Researcher: The target is a halocyanin domain-containing protein from Halobacteria, possibly just one domain of it: MYKTITSGRGNDYGNENETFDGWLDDVNNYTGVVDKMDVEQPEVVVGAEGNRGSFAFEPAAIKVSRGTTVKWVWTGEGGYHNVVDEGSSFESDLVQEEGSTFTHTFDSSGVYKYACTPHEALGMKGVIVVE

The starting binder is this antibody Fv: VH: EVQLVESGGGVVQPGGSLRLSCAASGFTDDASTMHWVRQAPGKGLEWVSVIYLDGSRKYYADSVKGRFSISRDDSKNSLYLQMNSLRTEDTALYYCAKVIYTIDPESPDGVKQTIVWGQGTTVTVSS VL: QSVLTQPPSASGTPGQRVTISCSGSSSNIGKYVVNWYQQLPGTAPKLLIYSIDERASGVPDRFSGSKSGTSASLAISGLQSEDEADYYCAALTPNSPWVFGGGTKLTVL

Here is the predicted structure of the unmutated complex.
């Protein structure tokens, strides 16, 4: 049985998703970790529909193999966005232009929690799980 | 209509402790962050700490790390700052502030920000 | 000792345009959004500009913000006597979301 991280939500939390210590609790486009381990260059959309506007990383959480290069691609919606690792292992520029990209190669296993700095409080956060 | 009222300031000796409170009233279920900001007499603003909506993520200015602790109690609609090992340079007027993110389809980004500030509570650390 | 540098003072006469600079580095203003705050004597600060150039609710359009490279600027056109206040820039960095500048005292002559 997968446990909720907050007792205040009660039992409507029948979610089977990993919570990452509550990191994704306020991320309304998070529906589970999407398996991308067989994908050579998985993409994450920056400024996707979510969190009551264009304030999402889509997918919010992906799982990749060690050595995978992930590509973030901007929609141009939602104003300025960046991609900033909580552990400071990667950080994009702050940009708003449609078609902008940022890449990072994940050589070490782990859970990488990241956010868009200006929109973090709205739920613009993501996770890369590297195995 | 959100209003913030700080309390708990006072005079304390170096090495002492104080707990500041910030009571919020009004509607508060929007996306938000809550902050403590201080201002020493005759000086500029200094950010002290933030707590995010989920309650688990907290950040502190380097000048207060390890000595100050931010927390909130949603049942009392209150924000707290526990200040330990106080120093004379912690003497300041302490404001609480709430940043509220409101969805606004008329805005170019679809979002607008508002900040609500309290009136501040004075902390004096002197021997 | 602020990492963001503002002139300590600025002045103008009613009707003039005044700009207040905020100088940082590639690690703050160069990477992140900038807010501007107004503080009238004896009062709490008030948000003027967020996300570099967005005016907060109720702020007249004579206030504007901009950023170029590692510097930000607040412009006040049509200066009025009630604009006499202290003005602060702040950068929203990941670990310190309100890195304030040292402040600028604006005097309306």
């Amino acid at each position: 049985m997968y446990k909720t991280i907050t007792s205040g939500r009660g039992n409507d939390y029948g979610n089977e998703n990993e919570t990452f210590d509550g990191w994704l609790d306020d991320v309304n486009n998070y529906t589970g970790v999407v398996d991308k381990m067989d994908v050579e260059q998985p993409e994450v959309v920056v400024g996707a529909e979510g969190n009551r506007g264009s304030f999402a990383f889509e997918p919010a959480a992906i799982k990749v193999s060690r050595g995978t290069t992930v590509k973030w691609v901007w929609t141009g919606e939602g104003g300025y966005h960046n991609v900033v690792d909580e552990g400071s292992s990667f950080e994009s520029d702050l940009v708003q232009e449609e078609g902008s990209t940022f890449t990072h190669t994940f050589d070490s296993s782990g859970v990488y929690k990241y956010a868009c700095t200006p929109h973090e409080a709205l739920g613009m956060k993501g996770v890369i799980v590297v195995e | 209509e959100v209003q913030l009222v700080e309390s708990g300031g006072g005079v304390v000796q170096p090495g002492g402790s104080l707990r500041l409170s910030c009571a919020a009233s009004g509607f508060t279920d929007d996306a938000s962050t809550m902050h403590w900001v201080r201002q020493a007499p005759g000086k500029g603003l200094e950010w002290v700490s933030v707590i995010y909506l989920d309650g688990s993520r907290k950040y502190y200015a380097d000048s207060v790390k390890g000595r100050f602790s931010i927390s909130r109690d949603d049942s009392k609609n209150s924000l707290y700052l526990q200040m330990n090992s106080l120093r004379t340079e912690d003497t300041a007027l302490y404001y609480c502030a709430k940043v509220i993110y409101t969805i606004d389809p008329e805005s170019p980004d679809g979002v607008k920000q508002t900040i609500v500030w309290g009136q501040g509570t004075t902390v004096t650390v002197s021997s | 000792q602020s990492v963001l540098t503002q002139p300590p003072s600025a002045s103008g006469t009613p009707g003039q345009r005044v700009t207040i600079s905020c100088s940082g580095s590639s690690s703050n203003i160069g990477k992140y959004v900038v807010n501007w705050y107004q503080q009238l004597p004896g009062t709490a600060p008030k948000l003027l500009i967020y996300s570099i150039d967005e005016r907060a609710s109720g702020v007249p359009d004579r206030f504007s913000g901009s950023k170029s490279g590692t510097s930000a600027s607040l412009a006040i056109s049509g200066l009025q006597s009630e604009d006499e206040a202290d003005y602060y820039c702040a950068a929203l960095t990941p670990n310190s979301p309100w890195v304030f500048g040292g402040g600028t005292k604006l005097t309306v002559l």

Where does it sit?

Modeller: On a site made mostly of loops. The heavy chain covers target Glu120, Ala121 and Leu122, while the light chain meets target Tyr80, Val84, Glu91, Leu94, Thr117 and Pro118. H: and L: mark the antibody's heavy and light chains, each numbered sequentially, and unprefixed residues are the target's. All structures and binding outcomes here are computed, not measured. Each variant is built on the reference, the best design so far.

Researcher: H:Ala31, in CDR-H1, rests against Leu122. What happens to binding in the H:A31P variant?

Modeller: It likely stays put. Proline keeps Leu122 and also reaches Arg52, with no clear benefit. The reference is unchanged.

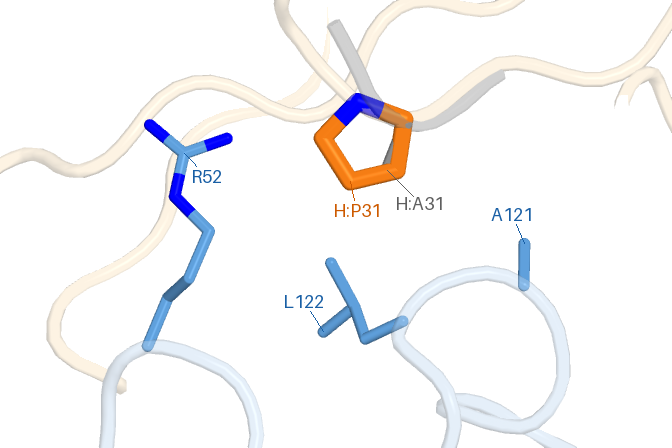
H:A31P beside target Arg52, Ala121 and Leu122, with the old side chain gray, the new one orange and target residues blue. The close-ups each come from a single predicted structure, whose polar contacts are dashed; a bond that most other predictions lack is treated as absent in the text.

Researcher: L:Lys31, in CDR-L1, forms a salt bridge with Glu91. Would one anticipate L:K31V to bind less well than the reference?

Modeller: Yes, far weaker binding is anticipated, and the model finds no dependable placement. Valine is short and uncharged, so losing the salt bridge is the likely cause.

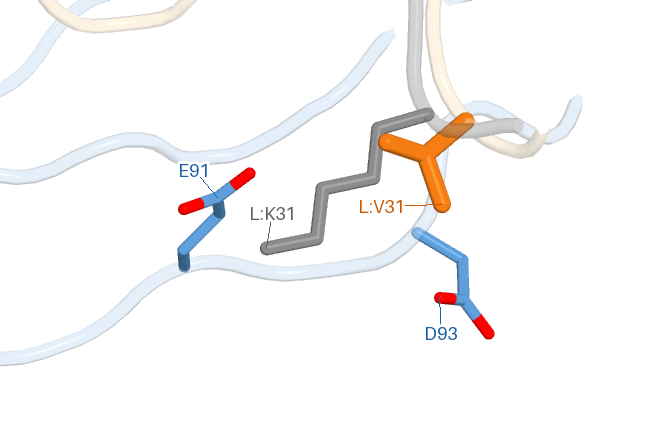
L:K31V near target Glu91 and Asp93.

Researcher: H:Tyr52 in CDR-H2 lies against Glu120 and Ala121, L:Val33 against Leu94 and Pro118, and L:Pro94 in CDR-L3 against Val84. Suppose someone swapped in H:Y52W, L:V33A and L:P94F. Would that be an upgrade?

Modeller: No, a large predicted downgrade, with the pose uncertain. Two side chains grow and one shrinks, and their effects cannot be separated.

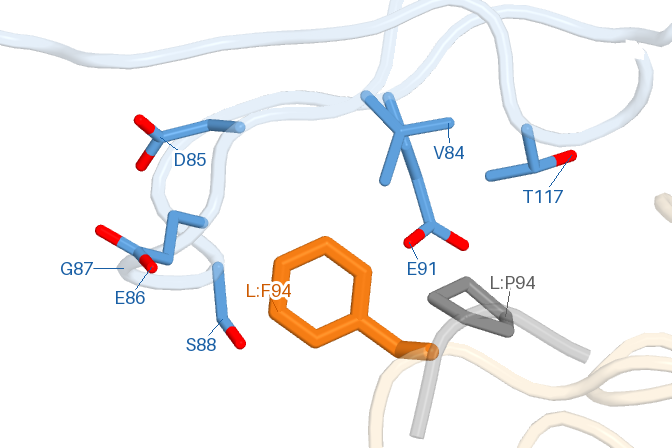
L:P94F near target Val84, Asp85, Glu86 and Thr117.

Researcher: H:Tyr101, in CDR-H3, covers Ala121 and Leu122. After H:Y101T, does binding go down?

Modeller: Yes, it is predicted to fall sharply, leaving no reliable pose. Small, polar threonine probably cannot cover that nonpolar patch as the ring does.

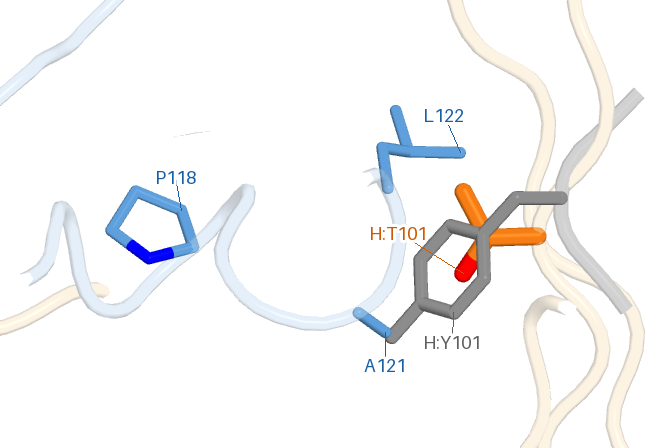
H:Y101T near target Pro118, Ala121 and Leu122.

Researcher: What happens with H:Y52D, H:Y101F and L:L92F together? The tyrosines share the Glu120 to Leu122 stretch, and L:Leu92 grazes Thr117.

Modeller: Binding likely drops a long way, and the placement becomes doubtful. Aspartate might be repelled by Glu120, but this variant cannot show that, or whether phenylalanine alone would serve at H:101.

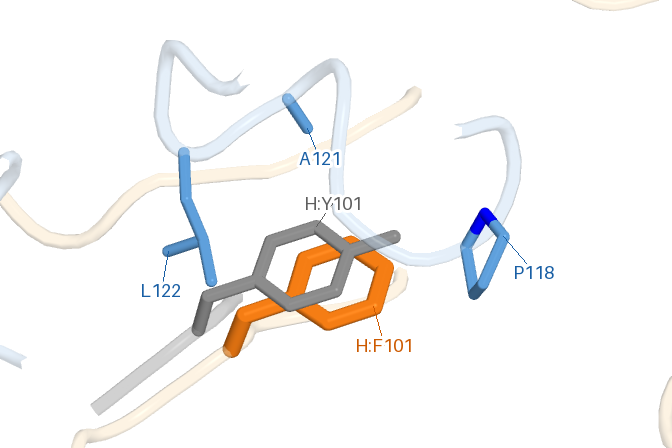
H:Y101F near target Pro118, Ala121 and Leu122.

Researcher: H:Thr33 brushes Ala121, H:Tyr52 contacts Glu120 and Ala121, and L:Pro94 meets Val84. Would one anticipate weaker binding from H:T33V, H:Y52I and L:P94H?

Modeller: Yes, much weaker binding is anticipated, with no trustworthy complex to inspect. Losing the H:Tyr52 ring may matter, though either other mutation could be responsible.

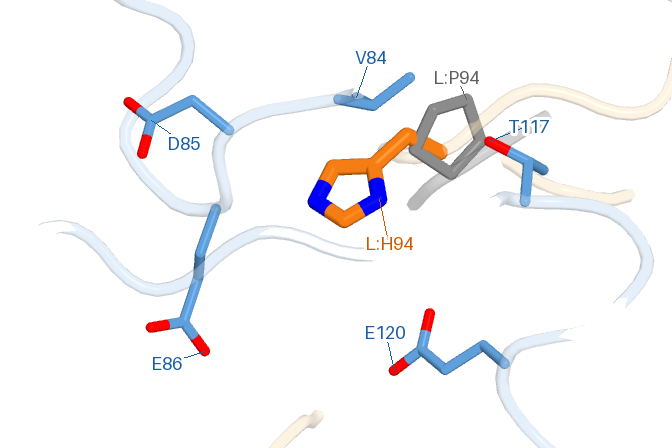
L:P94H near target Val84, Glu86, Thr117 and Glu120.

Researcher: Suppose H:Y101V replaced the tyrosine over Ala121 and Leu122. Would that be an upgrade?

Modeller: No, a predicted downgrade, though milder than with threonine. Valine holds Leu122 but loses Ala121, as does H:Tyr52. New contacts from H:Ile103 to Leu122, and between the backbones of L:Lys31 and Leu94, do not compensate. I infer that nonpolar character helps here, and the ring's size helps further.

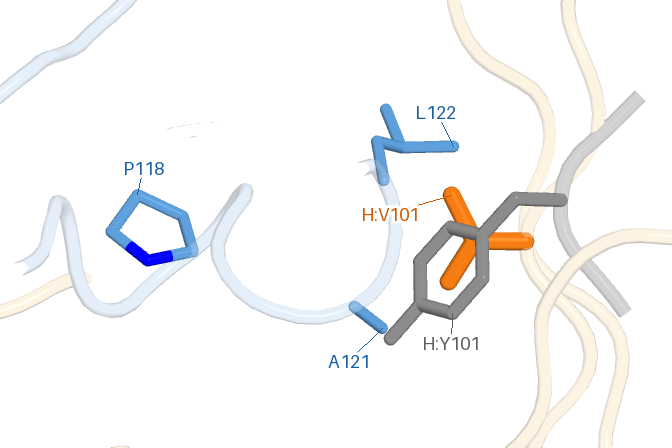
H:Y101V near target Pro118, Ala121 and Leu122.

Researcher: H:Tyr52 meets Glu120 and Ala121. H:Arg57 leans on Trp23 and pairs with Glu120, near the like-charged Lys125. L:Ile52, in CDR-L2, touches Tyr80. After H:Y52R, H:R57M and L:I52W, does binding go down?

Modeller: Yes, steeply in the prediction, and no convincing pose emerges. A ring and the original salt bridge go while bulk is added by Tyr80, so the cause is unresolved.

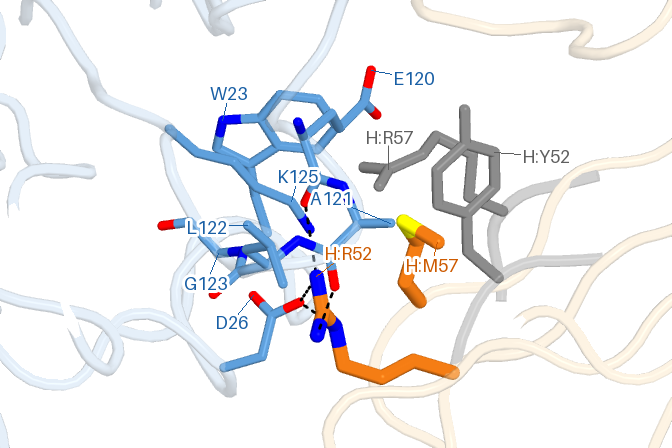
H:Y52R and H:R57M near target Trp23, Glu120, Ala121 and Lys125.

Researcher: H:Asp54 skims Gly22 and Lys125, H:Tyr101 covers Ala121 and Leu122, and L:Ile52 meets Tyr80. What happens with H:D54Q, H:Y101G and L:I52V?

Modeller: Binding likely goes far down, with the docking unsettled. Removing the H:101 side chain fits the earlier losses there, although the other mutations may contribute.

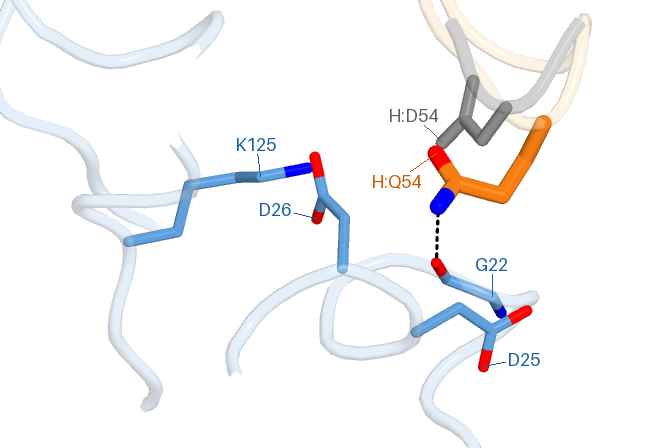
H:D54Q near target Gly22, Asp25, Asp26 and Lys125.

Researcher: H:Ile115, in CDR-H3, has no lasting contact with the target. Would one anticipate H:I115V to bind less well?

Modeller: No, comparable binding is anticipated. Valine also stays clear, so the lost methylene presumably matters little. The starting design remains the reference.

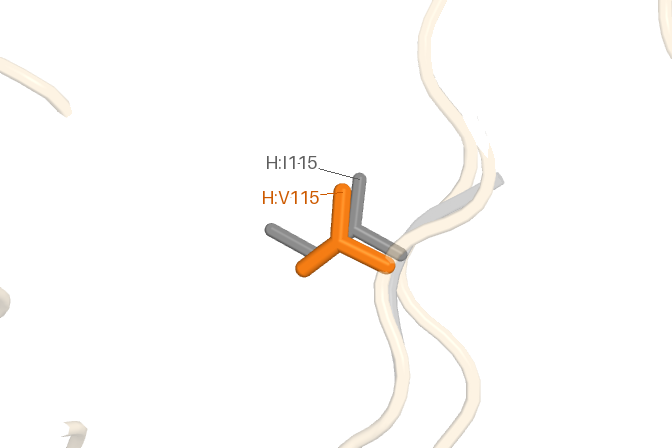
H:I115V, with no target residue close enough to draw.

Researcher: L:Gly30, in CDR-L1, makes no consistent contact either. Suppose someone swapped in L:G30R. Would that be an upgrade?

Modeller: Yes, a predicted upgrade, and it becomes the reference. Arginine reaches Asp93, H:Asp109 settles against Gly79, and L:Lys31 lies along Glu91, although L:Tyr32 loses its hydrogen bond to Glu91. A long, positive side chain probably suits this acidic loop.

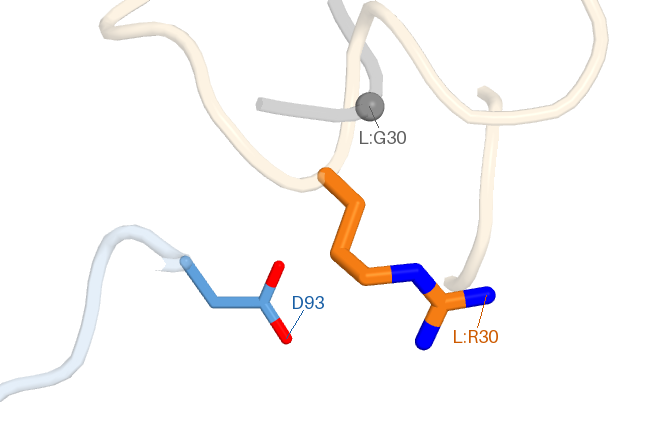
L:G30R beside target Asp93.

Researcher: L:Pro94 touches only Val84. After L:P94F alone, does binding go down?

Modeller: No, it is predicted to stay level. The ring spreads across Trp23, Val84, Asp85, Glu86, Ala115 and Thr117, and the contacts do not explain why that brings no gain. The reference keeps proline.

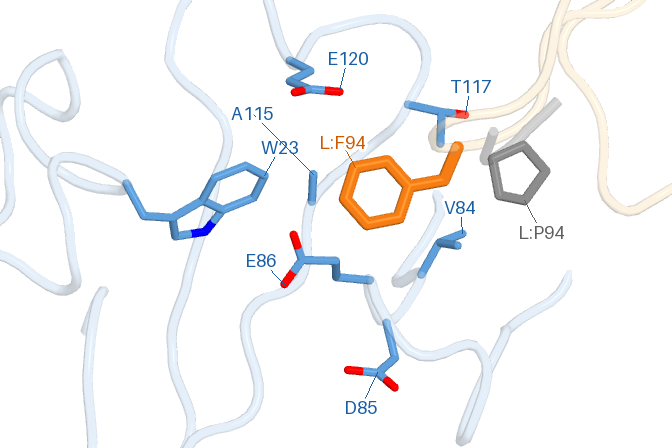
L:P94F among target Trp23, Val84, Asp85, Glu86, Ala115 and Thr117.

Researcher: L:Asn95, in CDR-L3, just brushes Glu86 and Ser88. What happens with L:N95G?

Modeller: Binding likely stays put. Glycine grazes Glu120, and H:Asp109 loses Gly79. The asparagine seems to contribute little, and the reference stands.

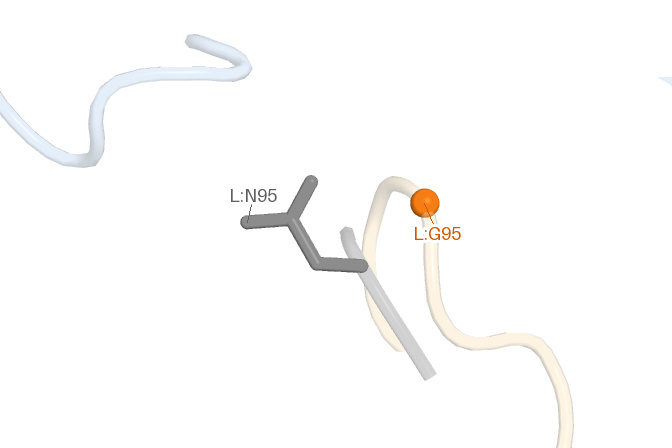
L:N95G, with the old binder laid onto the new pose and no target residue close enough to draw.

Researcher: In the reference, H:Ala31 lightly touches Arg52, Ala121 and Leu122. L:Lys31 lies against Glu91 and has a backbone hydrogen bond with Asn82, while L:Tyr32 grazes Glu91 and Leu94. Would one anticipate weaker binding from H:A31P, L:K31R and L:Y32H?

Modeller: No, one would anticipate better binding, and all three enter the reference. H:Pro31 rests on Arg52 and Leu122. L:Arg31 keeps the lysine's contacts and forms salt bridges with Glu91 and Asp93. L:His32 sits against Thr117 and hydrogen-bonds to it, Asn82 and Glu91. This polar network is a plausible cause, since H:A31P alone was neutral earlier, but no single mutation can be credited.

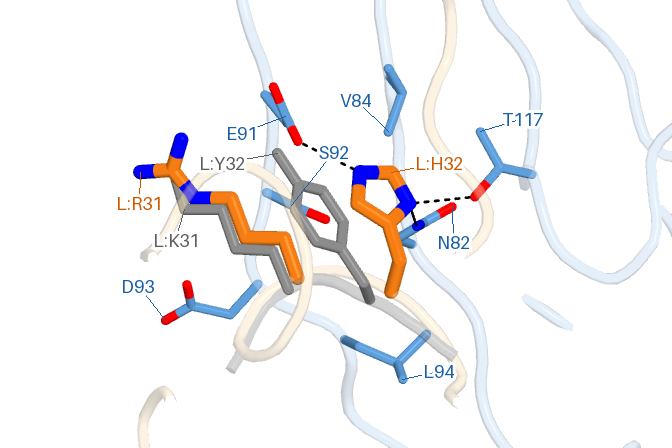
L:K31R and L:Y32H among target Asn82, Glu91, Asp93 and Thr117.

Researcher: L:Pro94 still meets Val84. Suppose someone swapped L:P94F into this reference. Would that be an upgrade?

Modeller: Yes, a predicted upgrade, and it is carried forward. Phenylalanine contacts Trp23, Val84, Glu86, Ala115 and Thr117, nearly the same surface as when it was neutral. Perhaps the revised CDR-L1, which also holds Thr117, steadies the ring, but the contacts do not settle it.

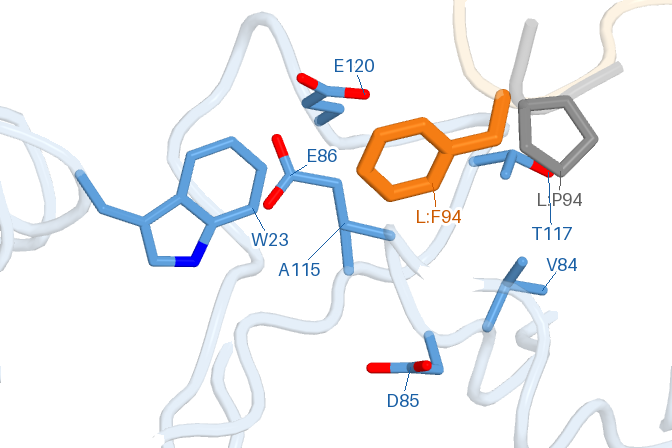
L:P94F among target Trp23, Val84, Glu86, Ala115 and Thr117.

Researcher: L:Leu92, in CDR-L3, now has a backbone hydrogen bond with Thr117. After L:L92K, does binding go down?

Modeller: Yes, it is predicted to go down. Lysine lies against Thr117 and gains a salt bridge with Glu120, but the backbone bond goes. L:His32 also loses its bond to Glu91, and H:Asp109 leaves Gly78 and Gly79. Those losses apparently outweigh the new charge pair, so leucine stays.

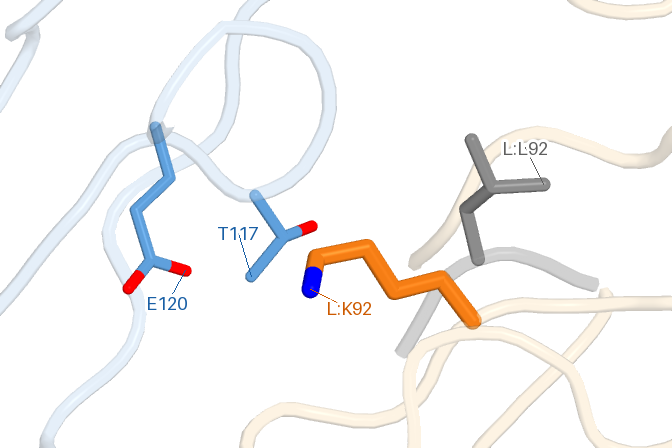
L:L92K beside target Thr117 and Glu120.

Researcher: L:Thr93 makes only glancing contact with Thr117. What happens with L:T93L?

Modeller: Binding likely goes down. Leucine hardly touches Thr117 either, while L:His32 loses its hydrogen bond to Asn82 and its packing against Thr117. The harm seems indirect, through the neighbouring loop, and threonine stays.

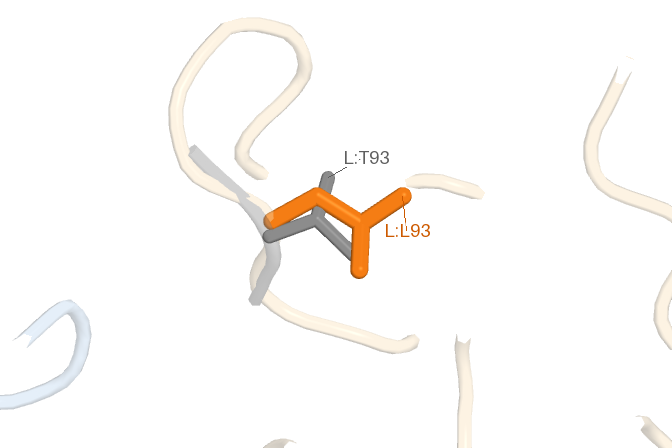
L:T93L, with no target residue close enough to draw.

Researcher: Which design is best overall?

Modeller: The one carrying H:A31P, L:G30R, L:K31R, L:Y32H and L:P94F. Its interface is confidently modelled, and it is predicted to bind far better than the start: VH: EVQLVESGGGVVQPGGSLRLSCAASGFTDDPSTMHWVRQAPGKGLEWVSVIYLDGSRKYYADSVKGRFSISRDDSKNSLYLQMNSLRTEDTALYYCAKVIYTIDPESPDGVKQTIVWGQGTTVTVSS VL: QSVLTQPPSASGTPGQRVTISCSGSSSNIRRHVVNWYQQLPGTAPKLLIYSIDERASGVPDRFSGSKSGTSASLAISGLQSEDEADYYCAALTFNSPWVFGGGTKLTVL

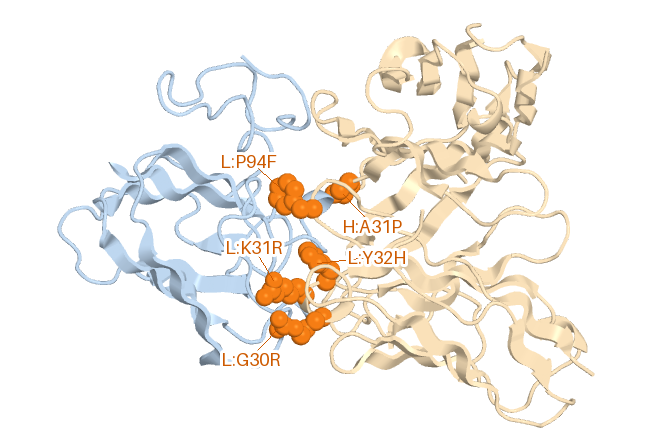
The whole final complex, with the target pale blue, the binder pale orange and side chains that differ from the start as orange spheres.

Researcher: What does this target want from a binder?

Modeller: The predictions favor long, positive side chains at L:30 and L:31 facing Glu91 and Asp93, with histidine at L:32 bonding to Asn82, Glu91 and Thr117. With those and H:Pro31 present, they favor phenylalanine at L:94, over the Trp23 and Val84 surface.

They also favor keeping the large ring of H:Tyr101 on Ala121 and Leu122. H:Tyr52 looks worth keeping beside it, though it is only ever replaced alongside other mutations. Nonpolar contacts round out the modelled interface: H:Val111 on Phe55 and Leu122, L:Val33 on Leu94 and Pro118, and L:Ile52 on Tyr80.

They disfavor small side chains at H:101, a short uncharged one at L:31, and mutations at L:92 or L:93 that unsettle L:His32, even when a new salt bridge comes with them.